The starting design is a 114-residue nanobody that sits against a lipoprotein from Flavobacteriaceae. Its CDR3 lies on a hydrophobic patch, while CDR1 and CDR2 make polar contacts alongside.

Target sequence: MKLFIFIISLILNVNSCTDSNINEDAITVEYSAISRGSYKHISINKKEVTFQKNRNSKALIKPCSDKKWSTIYNILKTIDIPDIPNLKAPSDKRMYDAAAIAKLKITYQDSIYESQSFDHGNPPQEIAELVKEILSITENIE

Starting nanobody: QVQLQESGGGLVQAGGSLRLSCAASGSGFNFSRAGWYRQAPGKQREFVAISRPGSTEYAGSVKGRFTISRDNAKNTVYLQMNSLEPEDTAVYYCNVVDLVLDYWGQGTQVTVSA

Computed backbone of the complex, before any changes:
Amino acid sequence: MKLFIFIISLILNVNSCTDSNINEDAITVEYSAISRGSYKHISINKKEVTFQKNRNSKALIKPCSDKKWSTIYNILKTIDIPDIPNLKAPSDKRMYDAAAIAKLKITYQDSIYESQSFDHGNPPQEIAELVKEILSITENIE
Amino acid sequence: QVQLQESGGGLVQAGGSLRLSCAASGSGFNFSRAGWYRQAPGKQREFVAISRPGSTEYAGSVKGRFTISRDNAKNTVYLQMNSLEPEDTAVYYCNVVDLVLDYWGQGTQVTVSA
Repeated sequence: MKLFIFIISLILNVNSCTDSNINEDAITVEYSAISRGSYKHISINKKEVTFQKNRNSKALIKPCSDKKWSTIYNILKTIDIPDIPNLKAPSDKRMYDAAAIAKLKITYQDSIYESQSFDHGNPPQEIAELVKEILSITENIE
Repeated sequence: QVQLQESGGGLVQAGGSLRLSCAASGSGFNFSRAGWYRQAPGKQREFVAISRPGSTEYAGSVKGRFTISRDNAKNTVYLQMNSLEPEDTAVYYCNVVDLVLDYWGQGTQVTVSA
């Protein structure tokens, strides 16, 4: 008898749960860092993480855990994504020495939001938390 | 579907104040950008104020007189308008961005009489 009362409460909660117009399955986040001696390309969506260390090697593919995706998604929600192409690099060491050239790209459905180039390790402040999380996801991939 | 409900417009005499509010429907939204724009009759819509994490921007014509703020717990954006002038007469539109999705209010009329 008490169990049926809880079922009614769960039905009411389902009716209140859907406000977002965002299709999370349509989001892809990509980070690259390229120098004369190094290549790194990372792609993350809700289902998988793809990591490539060399232009000429196979990408390593791993499942993206729900926890890792939730972390990325919550950071994305704090960024003015349409403004990403306008962000200014804080430094320009990539123009004077062998510093790796980095870019961040976010794809949502058919729309692409790509940063200007910046020095690897020194992103524009607005995307710094996201870049840090992307790199931390790949720390255990060899 | 996100819907924006604007309020606080009306008629005020020059030198007066109004506070515009814009409430977004739903829950769990973190506005990555919130802003106010205005359109006077026969003119293009123009920027008034933008709030981003860690920064605010104002049009030169309103700087020092208008203040944008927000209450993230209420999903509400505000525009406090002080020292109003007849040139501030326009329809004021709320704009918010959630991830990449761009939402606009229906507009609220502000009329400043001499």

Every structure and binding outcome here comes from calculation, not experiment. Residues are numbered sequentially along each chain, not by an antibody scheme.

Binder Leu99, Val100 and Leu101 cover the patch, which includes target Ile22, Ile81 and Tyr108, and binder Val97 rests on target Pro82. Binder Arg33 and Arg52 form salt bridges with target Asp80, as binder Asp98 does with target Lys77.

## Variant 1

Q: Binder Asn30 grazes target Lys77, and binder Leu99 lies against target Ile22, Ile27, Leu76 and Ile81. What does N30D/L99Y do?

A: It is predicted to weaken binding, and no reliable pose emerges. Tyrosine may be too bulky here, though its effect cannot be separated from that of N30D.

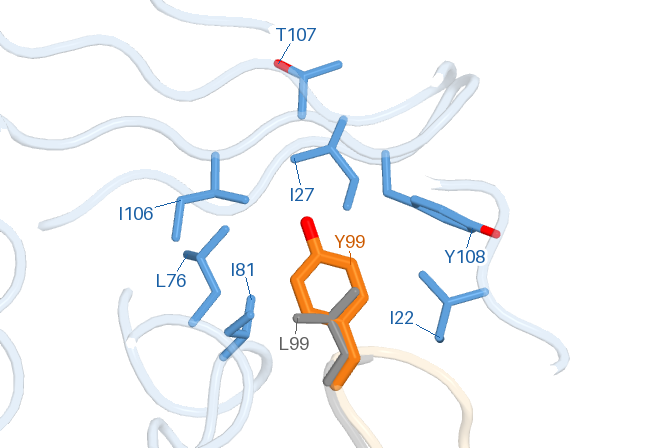
L99Y, with the old side chain gray, the new one orange, and target residues including Ile22, Leu76 and Ile81 blue. Only one of the repeated predictions is pictured each time, with dashes for its possible hydrogen bonds; some don't hold up in repeat predictions, and the text doesn't count them.

## Variant 2

Q: Binder Ser27 hydrogen-bonds to target Asp19, and binder Leu101 contacts target Asn21 and Ile22. How does S27E/L101N fare?

A: The calculation strongly disfavors it and cannot place it with confidence. Glutamate may repel target Asp19, while asparagine offers less nonpolar surface than leucine.

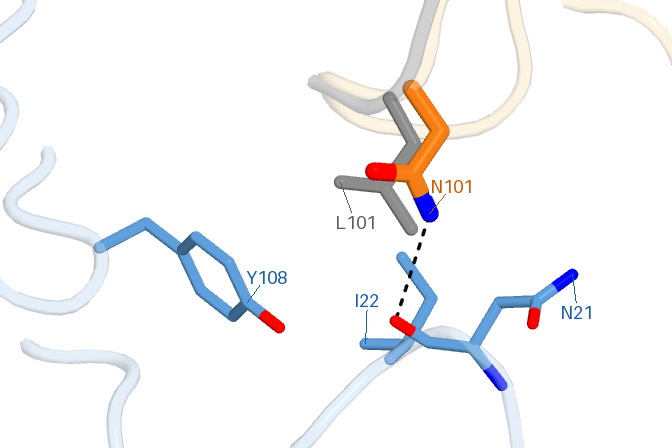
L101N beside target Asn21, Ile22 and Tyr108.

## Variant 3

Q: V97G/L101I replaces the binder residues resting on target Pro82 and on target Asn21 and Ile22, respectively. What follows?

A: A much weaker binder is expected, with an uncertain pose. Glycine leaves no side chain to cover the proline, and isoleucine branches closer to the backbone, so either could disturb CDR3.

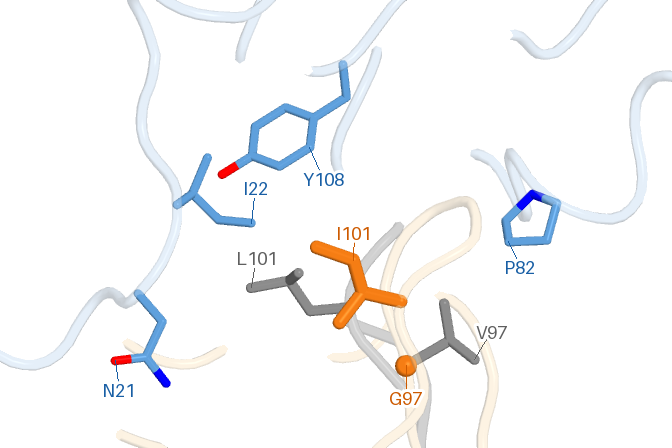
V97G/L101I laid onto the earlier pose, near target Asn21, Ile22 and Pro82.

## Variant 4

Q: Binder Arg33 and Asp98 pair with target Asp80 and Lys77, while binder Tyr103 brushes target Asn21. What about R33N/D98I/Y103S?

A: Predicted binding weakens greatly, leaving no dependable pose. Removing the charged partners of these salt bridges is a plausible cause.

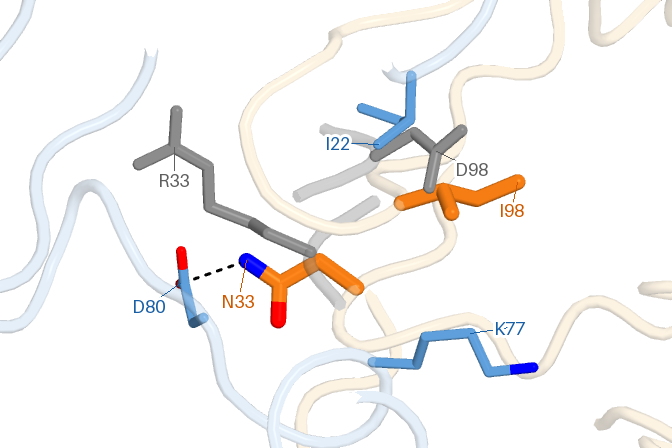
R33N/D98I with target Ile22, Lys77 and Asp80.

## Variant 5

Q: Binder Leu99 reaches target Ile22, Ile27, Leu76 and Ile81, and binder Leu101 meets target Asn21 and Ile22. How does L99V/L101R compare?

A: Predicted binding is about unchanged, so the starting design remains the current lead. The pose shifts, putting the valine against target Tyr73 and Lys77 and the arginine against target Ile22. These contacts may make up for those lost.

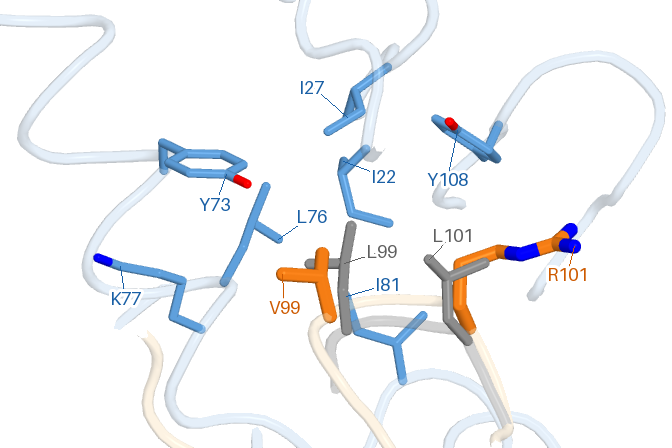
L99V/L101R among target Ile22, Tyr73, Lys77 and Ile81.

## Variant 6

Q: Binder Ser32 hydrogen-bonds to the backbone of target Ile79, beside the bridge from binder Arg33 to target Asp80. What does S32Y/R33Y do?

A: It is heavily disfavored by the calculation, with no trustworthy placement. The large rings may crowd this polar site, and neither supplies a positive charge.

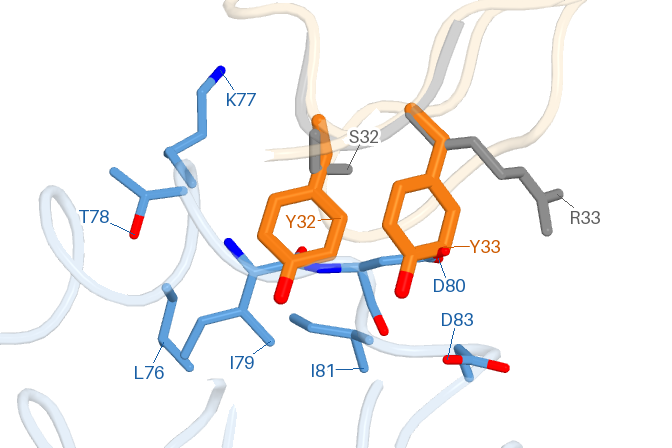
S32Y/R33Y laid onto the earlier pose, near target Thr78, Ile79 and Asp80.

## Variant 7

Q: Binder Phe29 has no consistent target contact, whereas binder Arg33 pairs with target Asp80. How does F29M/R33N fare?

A: It is expected to be a weaker binder, and its pose is unresolved. Losing the arginine's charge is a likely contributor.

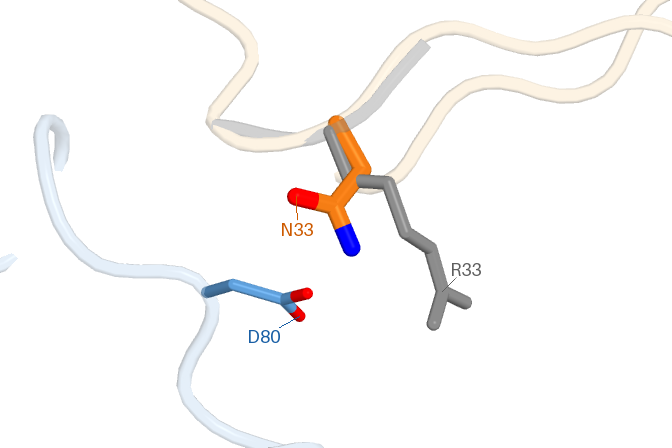
R33N laid onto the earlier pose, beside target Asp80.

## Variant 8

Q: Neither Phe29 nor Gly54 of the binder touches the target consistently. What comes of F29G/G54F?

A: The pair is predicted to strengthen binding, and this variant becomes the current lead. Binder Phe54 lies against target Gln125 and Glu126, while binder Gly29 has no lasting contact. The ring probably extends the interface onto this helix, although F29G could help indirectly.

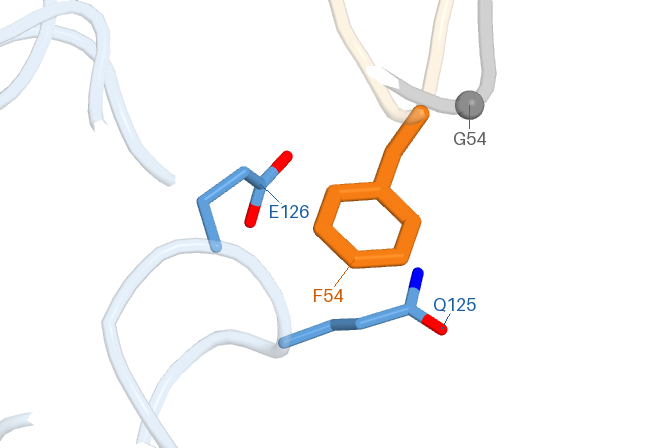
G54F with target Gln125 and Glu126.

## Variant 9

Q: Binder Pro53 skims target Thr78, and binder Leu99 now contacts target Ile22, Ile27, Tyr73, Leu76, Lys77 and Ile81. What does P53R/L99V do?

A: The calculation favors it, making it the current lead. Binder Arg53 hydrogen-bonds to target Thr78 and forms a salt bridge with target Glu129. Binder Val99 retains target Ile22, Tyr73 and Lys77, and binder Ser32 gains contact with target Thr78. The arginine's polar links plausibly explain the gain.

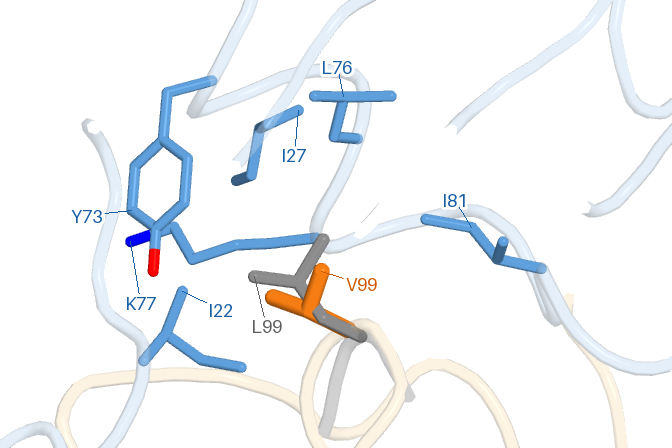
L99V among target Ile22, Tyr73, Leu76 and Lys77.

## Variant 10

Q: Binder Arg33 bridges to target Asp80, and binder Val100 sits against target Ile81, Tyr108 and Tyr113. How does R33N/V100F compare?

A: It is expected to be a far weaker binder. In a shifted pose, the phenylalanine additionally reaches target Ile22, Ile27 and Ile106, and the asparagine hydrogen-bonds to target Asp80 and Asp83. However, target Asp80 loses its salt bridges to binder positions 33 and 52, and binder Val99 leaves target Tyr73. The new contacts apparently cannot repay those losses.

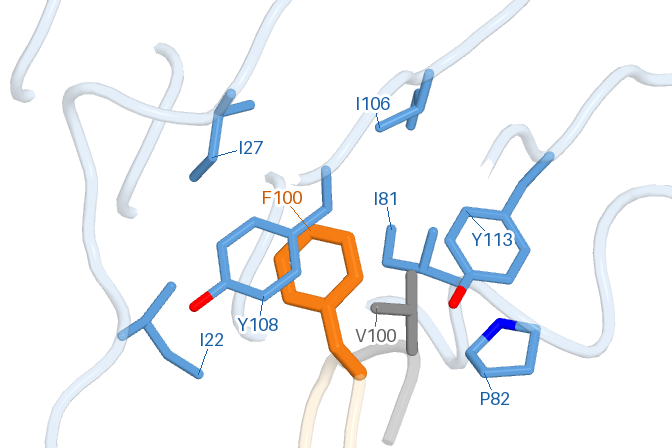
V100F with target Ile81, Ile106, Tyr108 and Tyr113.

## Variant 11

Q: Binder Gly26 and Asp98 now only graze target Asp19 and Ile22, respectively, while binder Val100 meets target Ile81, Tyr108 and Tyr113. What about G26F/D98K/V100T?

A: It is predicted to weaken binding. The phenylalanine finds no stable partner, the lysine brushes target Ile22 and Lys77, and the threonine loses target Tyr108. Neighboring positive charges or a hydroxyl in the hydrophobic patch could be responsible.

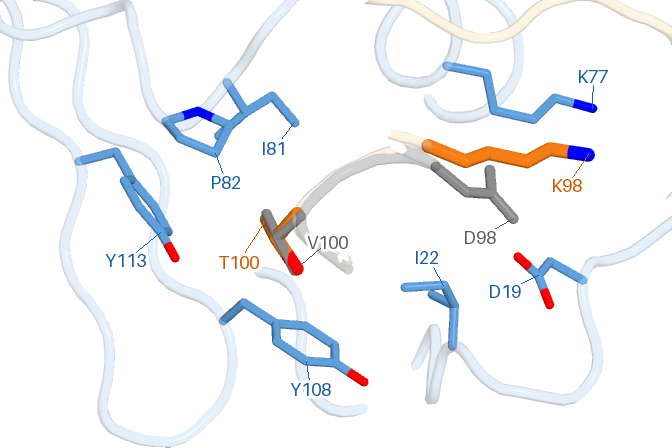
D98K/V100T near target Lys77, Ile81, Tyr108 and Tyr113.

## Variant 12

Q: G26A/R33H replaces the binder glycine skimming target Asp19 and an arginine paired with target Asp80. What happens?

A: Predicted binding falls sharply. The alanine makes no regular contact, and the histidine hydrogen-bonds to target Asp80 without a salt bridge. Shorter and mostly neutral, histidine seems a poor substitute for arginine.

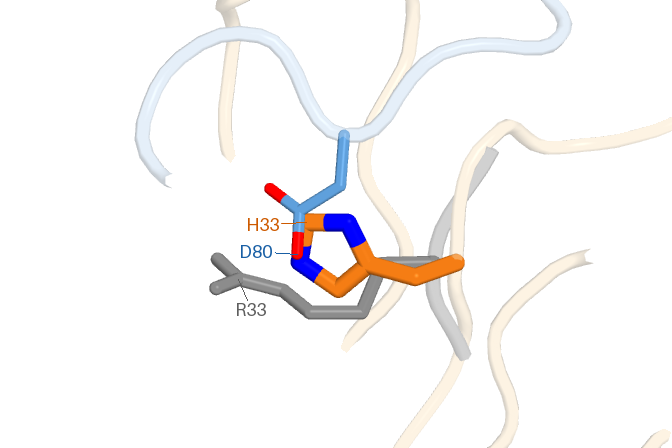
R33H beside target Asp80, with the old binder laid onto the new pose.

## Variant 13

Q: Binder Ala34 and Asp102 lack consistent target contacts, and binder Asp98 lightly touches target Ile22. How does A34S/D98W/D102P fare?

A: It is expected to be a stronger binder and becomes the current lead. Binder Trp98 lies against target Ile22 and Lys77, binder Pro102 grazes target Pro82, and binder Leu101 gains target Tyr108. Binder Ser34 has no steady partner. The indole may cover nonpolar surface while proline stiffens CDR3, but no replacement is tested alone.

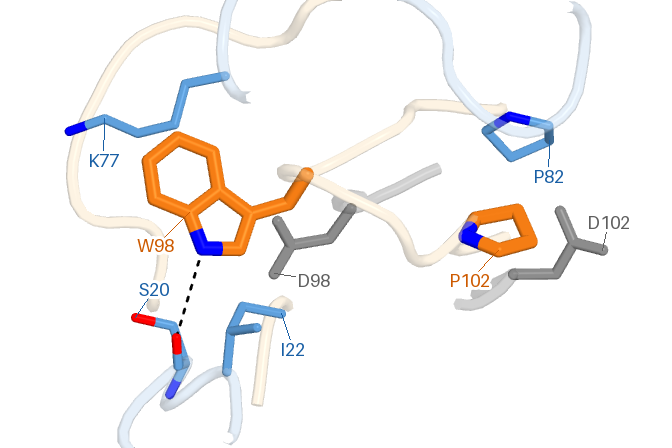
D98W/D102P with target Ile22, Lys77 and Pro82.

## Variant 14

Q: Binder Gly26 brushes target Asp19, and binder Arg53 engages target Thr78 and Glu129. What does G26Y/R53A do?

A: The calculation disfavors it. The tyrosine only skims target Asp19, as the alanine does target Thr78. The lost hydrogen bond and salt bridge are the likeliest cause.

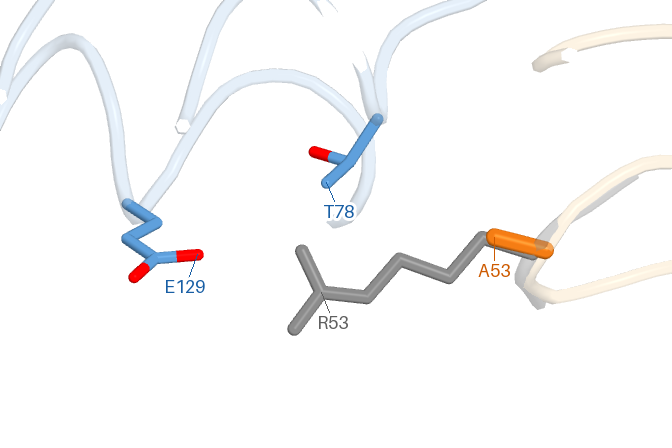
R53A beside target Thr78 and Glu129.

## Variant 15

Q: Binder Ser27 now has no persistent target contact, and binder Pro102 just reaches target Pro82. How does S27L/P102L compare?

A: Weaker binding is predicted. Binder Leu27 finds no regular partner, and binder Leu102 settles against target Pro82. The pose shifts, separating binder Trp98 from target Ile22 and binder Leu101 from target Tyr108. Proline may have been holding CDR3 in a useful shape.

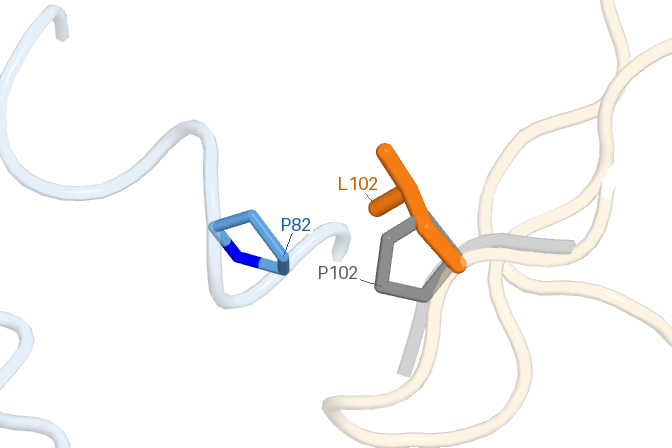
P102L beside target Pro82, with the old binder laid onto the new pose.

## The resulting design

Variant 13 is the best overall, carrying F29G/A34S/P53R/G54F/D98W/L99V/D102P. It is predicted to bind far more strongly than the starting design, with a confidently modelled interface.

Final nanobody: QVQLQESGGGLVQAGGSLRLSCAASGSGGNFSRSGWYRQAPGKQREFVAISRRFSTEYAGSVKGRFTISRDNAKNTVYLQMNSLEPEDTAVYYCNVVWVVLPYWGQGTQVTVSA

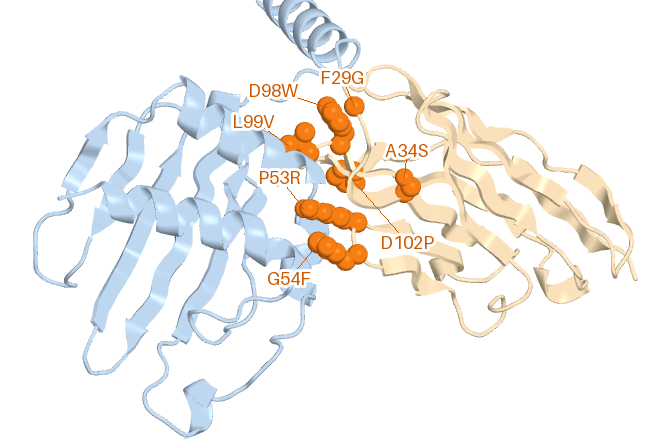
The final complex, with the target pale blue, the binder pale orange and side chains that differ from the start as orange spheres.

## What this target wants

The predictions favor arginines facing the target's acidic residues: binder Arg33 at target Asp80, binder Arg52 at target Asp80 and Asp83, and binder Arg53 at target Glu129. The favored design also keeps a small serine at binder position 32, bonded to the backbone of target Ile79, and lays an aromatic ring from position 54 on target Gln125 and Glu126.

In CDR3, they favor nonpolar side chains, with binder Val97 on target Pro82 and binder Trp98, Val99, Val100 and Leu101 spread over target Ile22, Tyr73, Lys77, Ile81 and Tyr108, perhaps braced by binder Pro102.

They argue most consistently against replacing binder Arg33. Variants with tyrosine at binder position 32 or 99, alanine at 53, glycine at 97, or phenylalanine or threonine at 100 are also disfavored, though each carries other replacements that may share the blame.